One glutamine sits at the centre of this site. It is polar and uncharged, and it belongs to the target, a small sulfur carrier protein from Kickxellaceae used in making molybdopterin. Around it lie hydrophobic patches and several acidic residues, so a binder here has to satisfy greasy, polar and charged neighbours at once.

Target sequence: MVSVKVLYFASARDAAKNLEYETVTLSEDTGPRMTSVVDAITRRHPGLAAVLQTAAFSHNQVYCSGDDLEDIQVKDGDEIGIIPPVSGG

Starting binder, a nanobody: DVQLVESGGGLVQPGGSLRLSCAASGRTSSIYNMGWFRQAPGKAREFVVAILRIGVTLDAVSLEGRFTISRDNAKNTVYLQINSLRPEDTAVYYCASITRYSYGKLLNPGRWDYWGQGTLVTVSS

A model of the two together, with the target as the first chain:
């Protein structure tokens, strides 16, 4: 089992029931990746699908592209940021 | 390789409803997202709605919820339910699929890997 802390910024927070953060528990059967995190939070908060169209991401305070999510493995205790554009996108 | 075939287009009156179908074949296990675009004469191809692999849907806000996508995994088919039809909905409707993970930039036609040939919907009184 892998648990990560997801931080919601700006409109992502609005779409996530105004949560500032959320702990997400993932299966370890397939070596969970950032895509596993995004899948899990989008199931919980379907409104995130629209926000994610333009969002950037962070993994342990390092910015990453939405195109790289398949390549980034997550580990227990990791911190994931969901960062929409500053213009309120 | 994925092949997409749309059906169900036709002539409808304003205020009516229509259901389009898109059957997928080939390497369908590689499909991540499916969706619908439309193209009116003289206009760019426009995003309508998508369904993600996890079952969550994304629709174009400008279409005011009149367009609903659904999926039948047993038949490898997605449907587009169009309600409260207006003359400006007249267009060729295209089914599309993405065969790699993507949550972003789905409104961009260039993100989508495979396309059907389209089915014409005409809305006139």
């Amino acid at each position: 089992m892998v648990s990560v802390k997801v931080l919601y910024f700006a409109s992502a927070r609005d779409a996530a029931k105004n949560l500032e953060y959320e702990t997400v528990t993932l299966s370890e059967d397939t070596g969970p990746r950032m895509t596993s995190v995004v899948d899990a939070i989008t199931r919980r908060h379907p409104g995130l699908a629209a926000v994610l169209q333009t969002a950037a991401f962070s993994h342990n305070q390092v910015y990453c592209s939405g195109d790289d999510l398949e390549d980034i493995q997550v580990k227990d205790g990791d911190e994931i940021g969901i960062i929409p554009p500053v213009s309120g996108g | 390789d994925v092949q997409l075939v749309e059906s169900g287009g036709g002539l409808v009156q304003p205020g009516g409803s229509l259901r389009l179908s898109c059957a997928a074949s080939g390497r369908t296990s590689s499909i991540y997202n499916m969706g619908w675009f439309r193209q009116a004469p003289g206009k760019a191809r426009e995003f309508v709605v998508a369904i993600l692999r996890i079952g969550v849907t994304l629709d174009a806000v400008s279409l005011e919820g009149r367009f609903t996508i659904s999926r039948d995994n047993a038949k490898n088919t997605v449907y587009l339910q169009i309600n409260s039809l207006r003359p400006e909905d007249t267009a060729v409707y295209y089914c599309a699929s993405i065969t790699r993970y993507s949550y972003g930039k789905l409104l961009n036609p260039g993100r989508w890997d495979y396309w059907g040939q389209g089915t014409l919907v005409t809305v006139s009184s």

Residues are numbered sequentially along each chain, not by an antibody scheme. The glutamine is target Gln53. Everything below, structures and outcomes alike, is computed by a prediction model rather than measured, and real binding may differ.

The starting binder uses two loops. From CDR2, Ile54, Val56 and Leu58 pack on the target's helical surface. From CDR3, Tyr101 packs on target Thr35, Leu69 and Glu70; Tyr103 packs around target Asp39 and hydrogen-bonds to it; Lys105 and Leu106 make backbone hydrogen bonds to Gln53; and Arg111 forms a salt bridge with target Asp67.

## Trial 1: positions 101 and 106

This candidate has tryptophan in place of Tyr101 and serine in place of Leu106, both in CDR3. Together they are predicted to be strongly deleterious, so the starting design stays the best design so far. The model no longer settles on a reliable placement, which leaves no new contacts to compare. Serine is smaller and more polar than the leucine that packs on target Gln53, which may contribute, but the two substitutions cannot be separated.

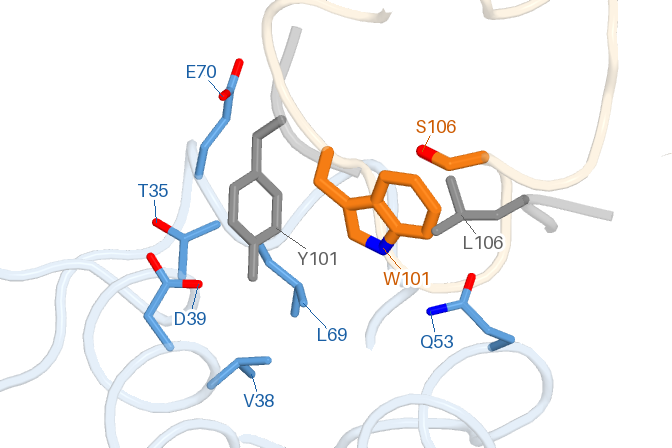
Tryptophan in place of Tyr101 and serine in place of Leu106, near target residues Thr35, Gln53 and Glu70, with the old side chains in gray, the new ones in orange and the target's residues in blue. In every panel, a dashed line is a polar contact in that particular model; the text counts only contacts that most of the models share.

## Trial 2: positions 58, 101 and 106

Lysine replaces Leu58 in CDR2, while leucine replaces Tyr101 and serine replaces Leu106 in CDR3. The candidate ranks far worse, and the best design so far is unchanged. Again the predicted complex has no dependable arrangement. Leu58 had packed on target Ala50 and Gln53; a charged lysine is probably a poor match for the alanine, though any of the three substitutions could be responsible.

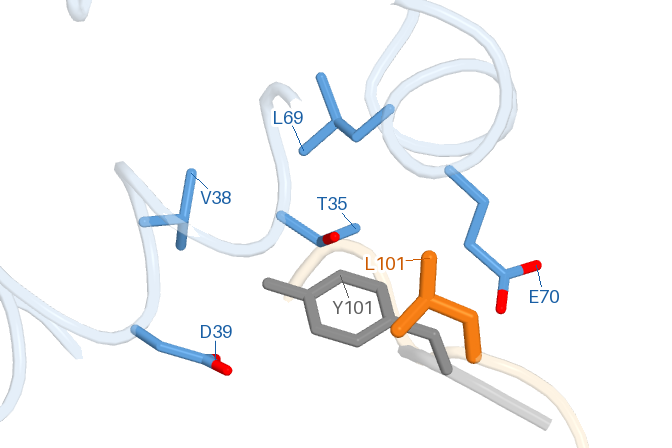
Leucine in place of Tyr101, laid onto the earlier design's pose, near target residues Thr35, Leu69 and Glu70.

## Trial 3: positions 58 and 111

Here valine takes the place of Leu58, and tryptophan the place of Arg111 at the far end of CDR3. Predicted binding is much weaker, and the candidate is set aside. No trustworthy pose emerges. Tryptophan carries no charge, so it cannot keep arginine's salt bridge with target Asp67; that is a plausible reason, but valine's shorter side chain may matter too.

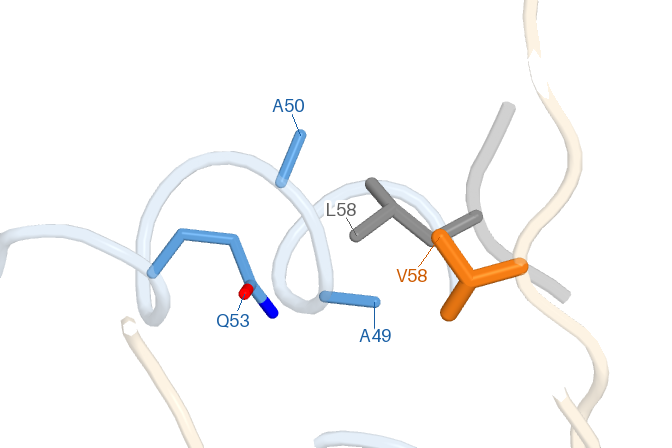
Valine in place of Leu58, near target residues Ala49, Ala50 and Gln53.

## Trial 4: positions 101 and 104

Serine is substituted for Tyr101 and asparagine for Gly104, both in CDR3. The pair is predicted to be beneficial, and this candidate becomes the best design so far. Serine gives up the tyrosine's packing on target Leu69 but hydrogen-bonds to target Thr35 and Glu70. Asparagine packs on target Gln53 and Gly66, where glycine made only marginal contact. Nearby, binder Tyr32 gains a hydrogen bond to Asp39 and Leu107 now packs on Gln53. Small polar side chains seem to suit this polar stretch, although the share of each is unknown.

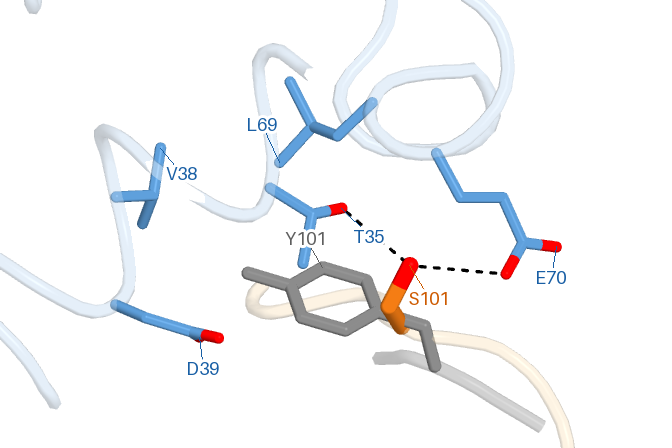
Serine in place of Tyr101, near target residues Thr35, Leu69 and Glu70.

## Trial 5: positions 54, 100 and 105

Histidine replaces Ile54 in CDR2; in CDR3, lysine replaces Arg100 and histidine replaces Lys105. The candidate ranks far worse and is not carried forward. His54 keeps its packing on target Asp39, Thr42 and Arg43 and even adds hydrogen bonds. Position 105 keeps its backbone bonding to Gln53. The clearest loss is at 100: arginine had hydrogen-bonded to the backbone of Asp67 and formed a salt bridge with Glu70, and lysine does neither here. That may explain part of the drop, but three substitutions arrive together.

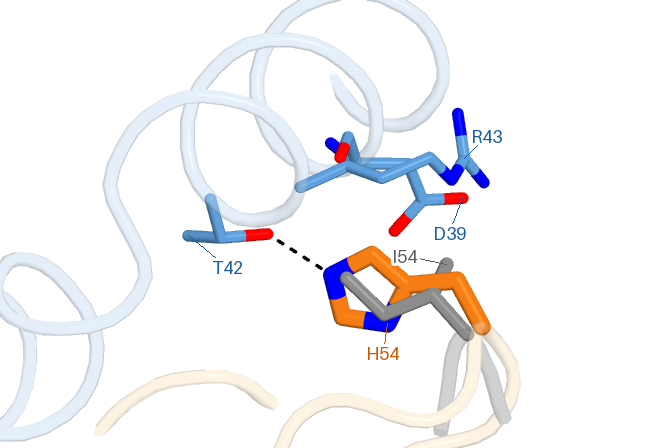
Histidine in place of Ile54, near target residues Asp39, Thr42 and Arg43.

## Trial 6: positions 102 and 106

Threonine stands in for Ser102 and serine for Leu106. The result is a predicted loss, so the design from trial 4 remains the best design so far. Thr102 only grazes target Gly66 and Asp67. Ser106 keeps the backbone hydrogen bond to Gln53 and adds one from its side chain, but leucine's packing is gone, as is Asn104's contact with Gly66. The lost hydrophobic surface may outweigh the extra hydrogen bond.

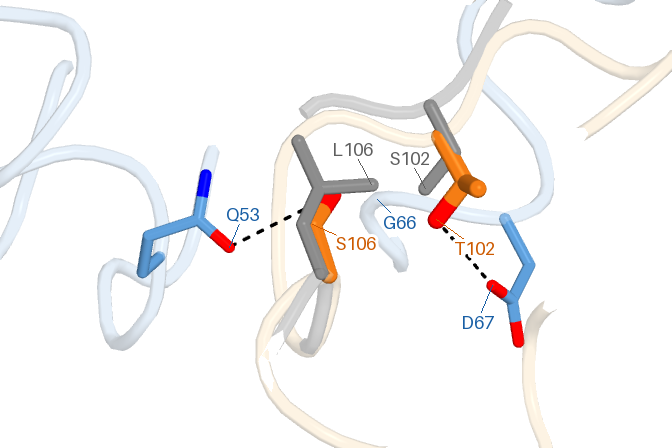
Serine in place of Leu106 and threonine in place of Ser102, near target residues Gln53, Gly66 and Asp67.

## Trial 7: positions 104 and 105

Now threonine replaces Asn104 and glycine replaces Lys105. The candidate ranks better and becomes the best design so far. Thr104 still packs on target Gln53 but exchanges Gly66 for Phe57. Gly105 has no side chain to offer, yet its backbone hydrogen bonds to Gln53 remain. Arg100 loses its salt bridge with Glu70, so the gain comes despite a cost. One reading is that position 105 matters mainly through its backbone.

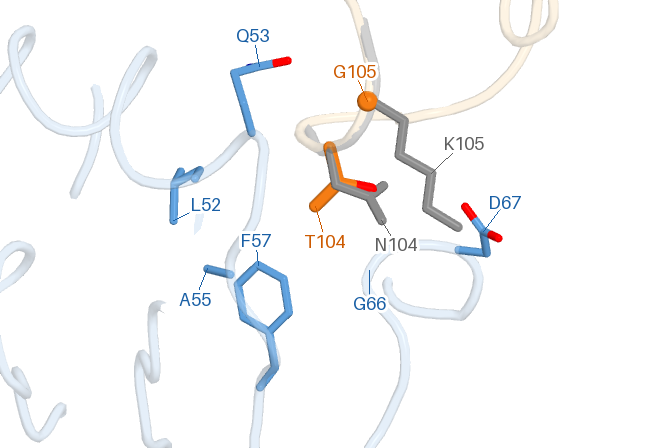
Threonine in place of Asn104 and glycine in place of Lys105, near target residues Gln53, Phe57 and Gly66.

## Trial 8: positions 52 and 104

Methionine replaces Leu52 in CDR2, and asparagine returns in place of Thr104. This combination is predicted to weaken binding, and it is dropped. Met52 packs on target Ala49, which leucine scarcely reached. Asn104 stays on Gln53 but loses Phe57 and does not regain Gly66. Ser101 switches its hydrogen bond from Thr35 to Glu70, and Tyr103 leaves Thr42. Extra contact from methionine evidently does not guarantee a better prediction.

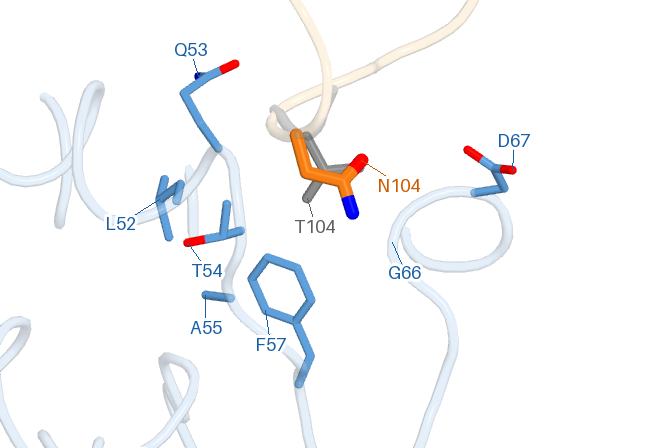
Asparagine in place of Thr104, near target residues Gln53, Phe57 and Gly66.

## Trial 9: positions 52, 99 and 104

The same two substitutions, methionine for Leu52 and asparagine for Thr104, are joined by valine in place of Thr99. The candidate again ranks worse than the best design so far, which stands. Position 99 has no steady target contact before or after, so valine's part is hard to read. Once more Met52 reaches Ala49, while Asn104 loses Phe57 and Ser101 loses its hydrogen bond to Thr35.

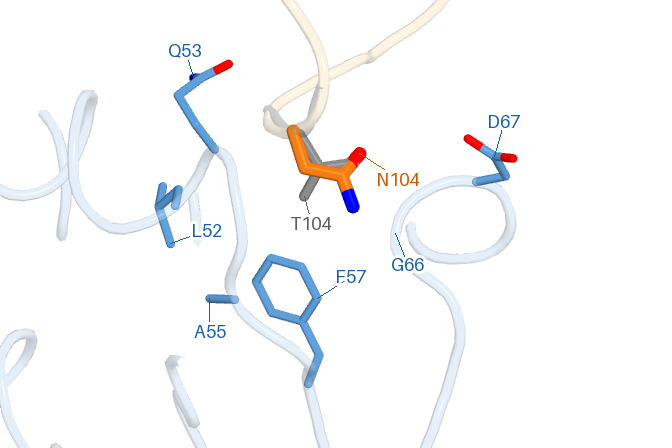
Asparagine in place of Thr104, in the candidate that also carries valine at 99, near target residues Gln53, Phe57 and Gly66.

## Trial 10: positions 104 and 107

Asparagine replaces Thr104 and isoleucine replaces Leu107. Predicted binding is weaker, and nothing is carried forward. Isoleucine is as hydrophobic as leucine but differently branched, and it hardly meets Gln53, on which Leu107 had packed. Tyr103 also loses packing on Asp39 and Thr42. The thinner contact around Gln53 is a reasonable suspect.

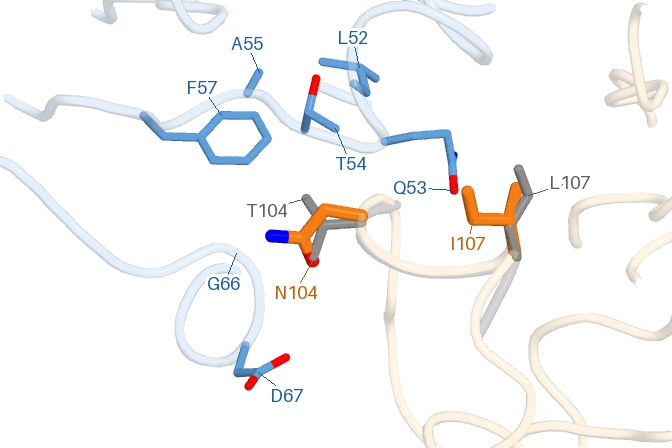
Asparagine in place of Thr104 and isoleucine in place of Leu107, near target residues Gln53, Phe57 and Gly66.

## Trial 11: positions 54, 104 and 106

This candidate puts methionine in place of Ile54, aspartate in place of Thr104 and isoleucine in place of Leu106. It is predicted to be strongly deleterious, and the best design so far holds. The model finds no convincing pose. Aspartate brings a negative charge to a site that already contains target Asp67 and Glu70, so repulsion is possible, but the other two substitutions also alter packing residues.

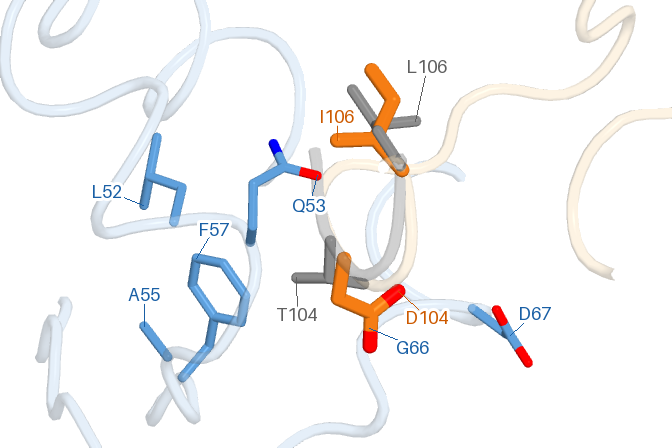
Aspartate in place of Thr104 and isoleucine in place of Leu106, near target residues Gln53, Phe57 and Asp67.

## Trial 12: positions 52 and 98

Methionine replaces Leu52, and threonine replaces Ile98 near the start of CDR3. The candidate ranks far worse and is discarded. Met52 gains its packing on Ala49, and position 98 has no steady contact with the target either way. Ser101's hydrogen bond to Thr35 and Tyr103's packing on Thr42 disappear, but the same losses accompany milder declines in earlier trials. The contacts do not explain the size of this one.

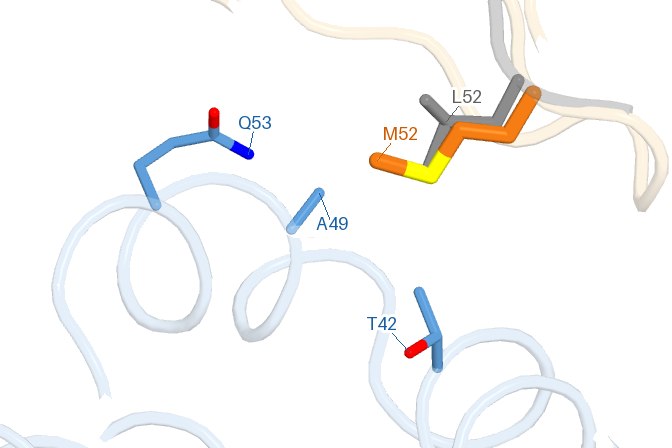
Methionine in place of Leu52, near target residues Thr42, Ala49 and Gln53.

## Trial 13: positions 58 and 105

Arginine takes the place of Leu58, and alanine the place of Gly105. A large predicted loss follows, and the best design so far does not change. No stable placement is predicted. As with lysine in trial 2, a long charged side chain replaces a leucine that packs on Ala50 and Gln53, a likely mismatch. Alanine adds only a methyl group, but at a residue bonded to Gln53 through its backbone, so it cannot be ruled out.

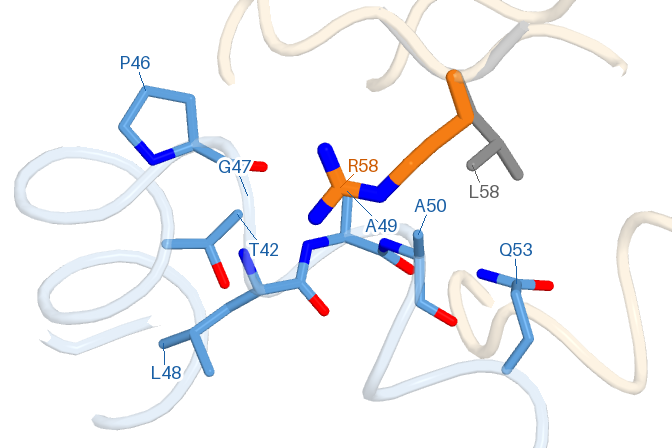
Arginine in place of Leu58, laid onto the earlier design's pose, near target residues Pro46, Ala50 and Gln53.

## Trial 14: positions 52, 104 and 107

Methionine for Leu52, asparagine for Thr104 and isoleucine for Leu107 are combined. The trio ranks worse, and the best design so far is kept. This is trial 10 with methionine added, and the added contact with Ala49 does not bring the candidate above the best. Ile107 again has little hold on Gln53, and Asn104 again lacks Phe57.

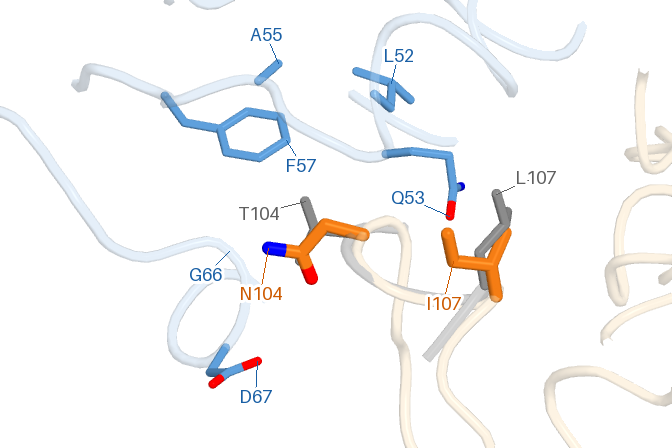
Asparagine in place of Thr104 and isoleucine in place of Leu107, in the candidate that also carries methionine at 52, near target residues Gln53, Phe57 and Gly66.

## Trial 15: positions 52, 99 and 107

Methionine replaces Leu52, valine replaces Thr99 and isoleucine replaces Leu107, with Thr104 left alone. The candidate is predicted to be deleterious and goes no further. Tyr103 gains contacts with Thr35 and Leu69, yet Ile107 loses most of leucine's packing on Gln53. Weaker contact there may contribute, as in trials 10 and 14.

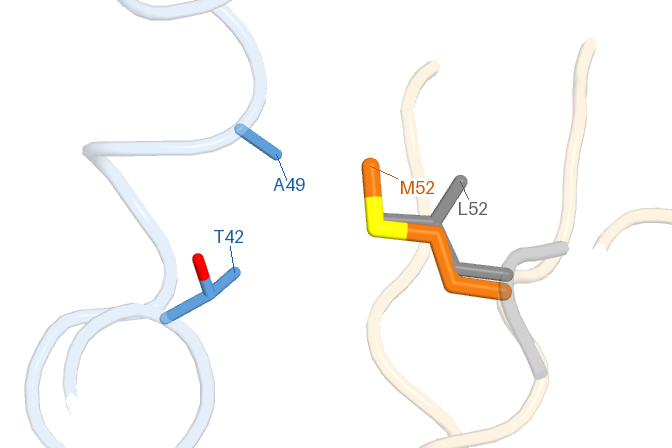
Methionine in place of Leu52, near target residues Thr42 and Ala49.

## Trial 16: positions 99 and 104

Valine is substituted for Thr99 and glycine for Thr104. Predicted binding is weaker, leaving the design from trial 7 as the best design so far. Without a side chain, Gly104 merely skims target Leu52 and Gln53, and the packing on Phe57 goes. This loss is the mirror of trial 4, where filling a glycine at 104 accompanied a gain.

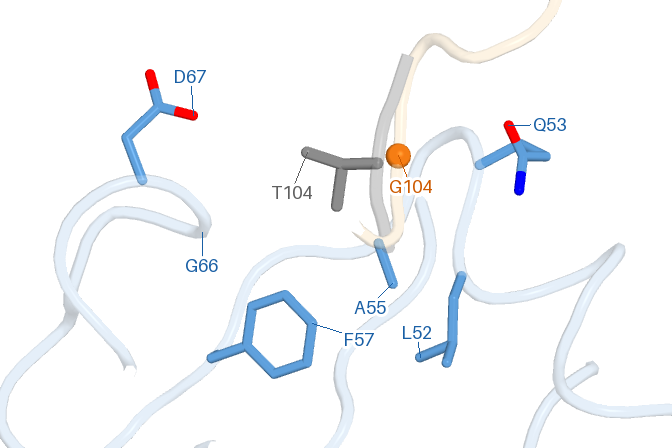
Glycine in place of Thr104, near target residues Leu52, Gln53 and Phe57.

## Trial 17: positions 98, 100 and 104

Threonine replaces Ile98, lysine replaces Arg100 and asparagine replaces Thr104. The candidate ranks far better and becomes the best design so far. Lys100 keeps the hydrogen bond to the backbone of Asp67 and also packs on that residue; its positive charge suits an acidic neighbour. Asn104 packs on both Gln53 and Gly66. Elsewhere, binder Arg53 forms a salt bridge with Asp39, and Ser102 hydrogen-bonds to the backbone of Gly66. Ser101's bond to Thr35 is lost, evidently a tolerable cost. Which substitution drives the gain remains open.

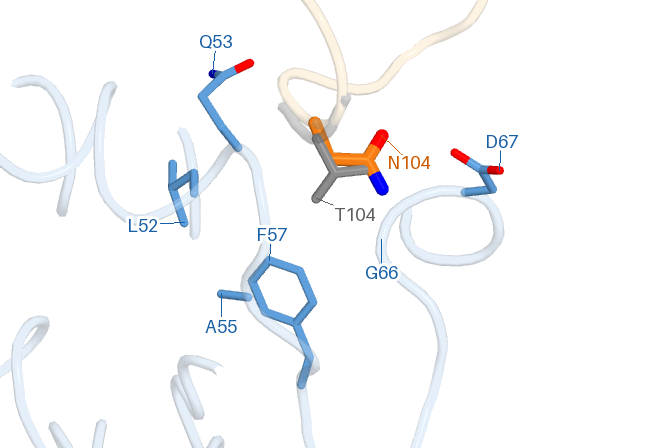
Asparagine in place of Thr104, in the candidate that also carries threonine at 98 and lysine at 100, near target residues Gln53, Phe57 and Gly66.

The last candidate is the best overall, with a large predicted gain over the starting design.

Final binder: DVQLVESGGGLVQPGGSLRLSCAASGRTSSIYNMGWFRQAPGKAREFVVAILRIGVTLDAVSLEGRFTISRDNAKNTVYLQINSLRPEDTAVYYCASTTKSSYNGLLNPGRWDYWGQGTLVTVSS

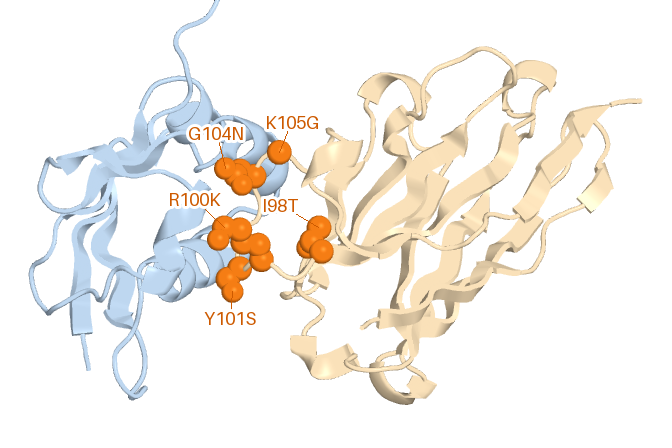
The whole final complex, with the target in pale blue, the binder in pale orange and the side chains that differ from the start as orange spheres.

## What this target wants from a binder

The predictions favor a CDR3 that surrounds target Gln53. Position 105 works through its backbone, and glycine serves well there. Position 104 favors a small, uncharged polar side chain: asparagine and threonine both appear in improved designs, glycine accompanies a loss, and aspartate a large one. Asparagine's value depends on its partners, since it also appears in several weaker candidates. Leucine is the safer choice at 106 and 107; every replacement tried there sits in a losing candidate, though never alone.

Toward the acidic residues, the predictions favor positive charge. Arg111 pairs with Asp67, Arg53 can pair with Asp39, and position 100 can hold Asp67 with lysine, although lysine also appears in a failed combination. Serine at 101 is the only replacement for tyrosine there that accompanies a gain. Tyr103, never varied, keeps its hydrogen bond to Asp39.

In CDR2, hydrophobic side chains at 54, 56 and 58 cover the helical surface. Leucine looks best at 58, where valine, lysine and arginine all accompany large losses. Methionine at 52 gains contact but never a better rank.

Avoid, then, charge at 58, negative charge at 104 and trimming the leucines beside Gln53. Treat these as leads, because most substitutions were tested together. Position 98 is the caution: threonine there touches nothing on the target, yet appears in both a large loss and the largest gain.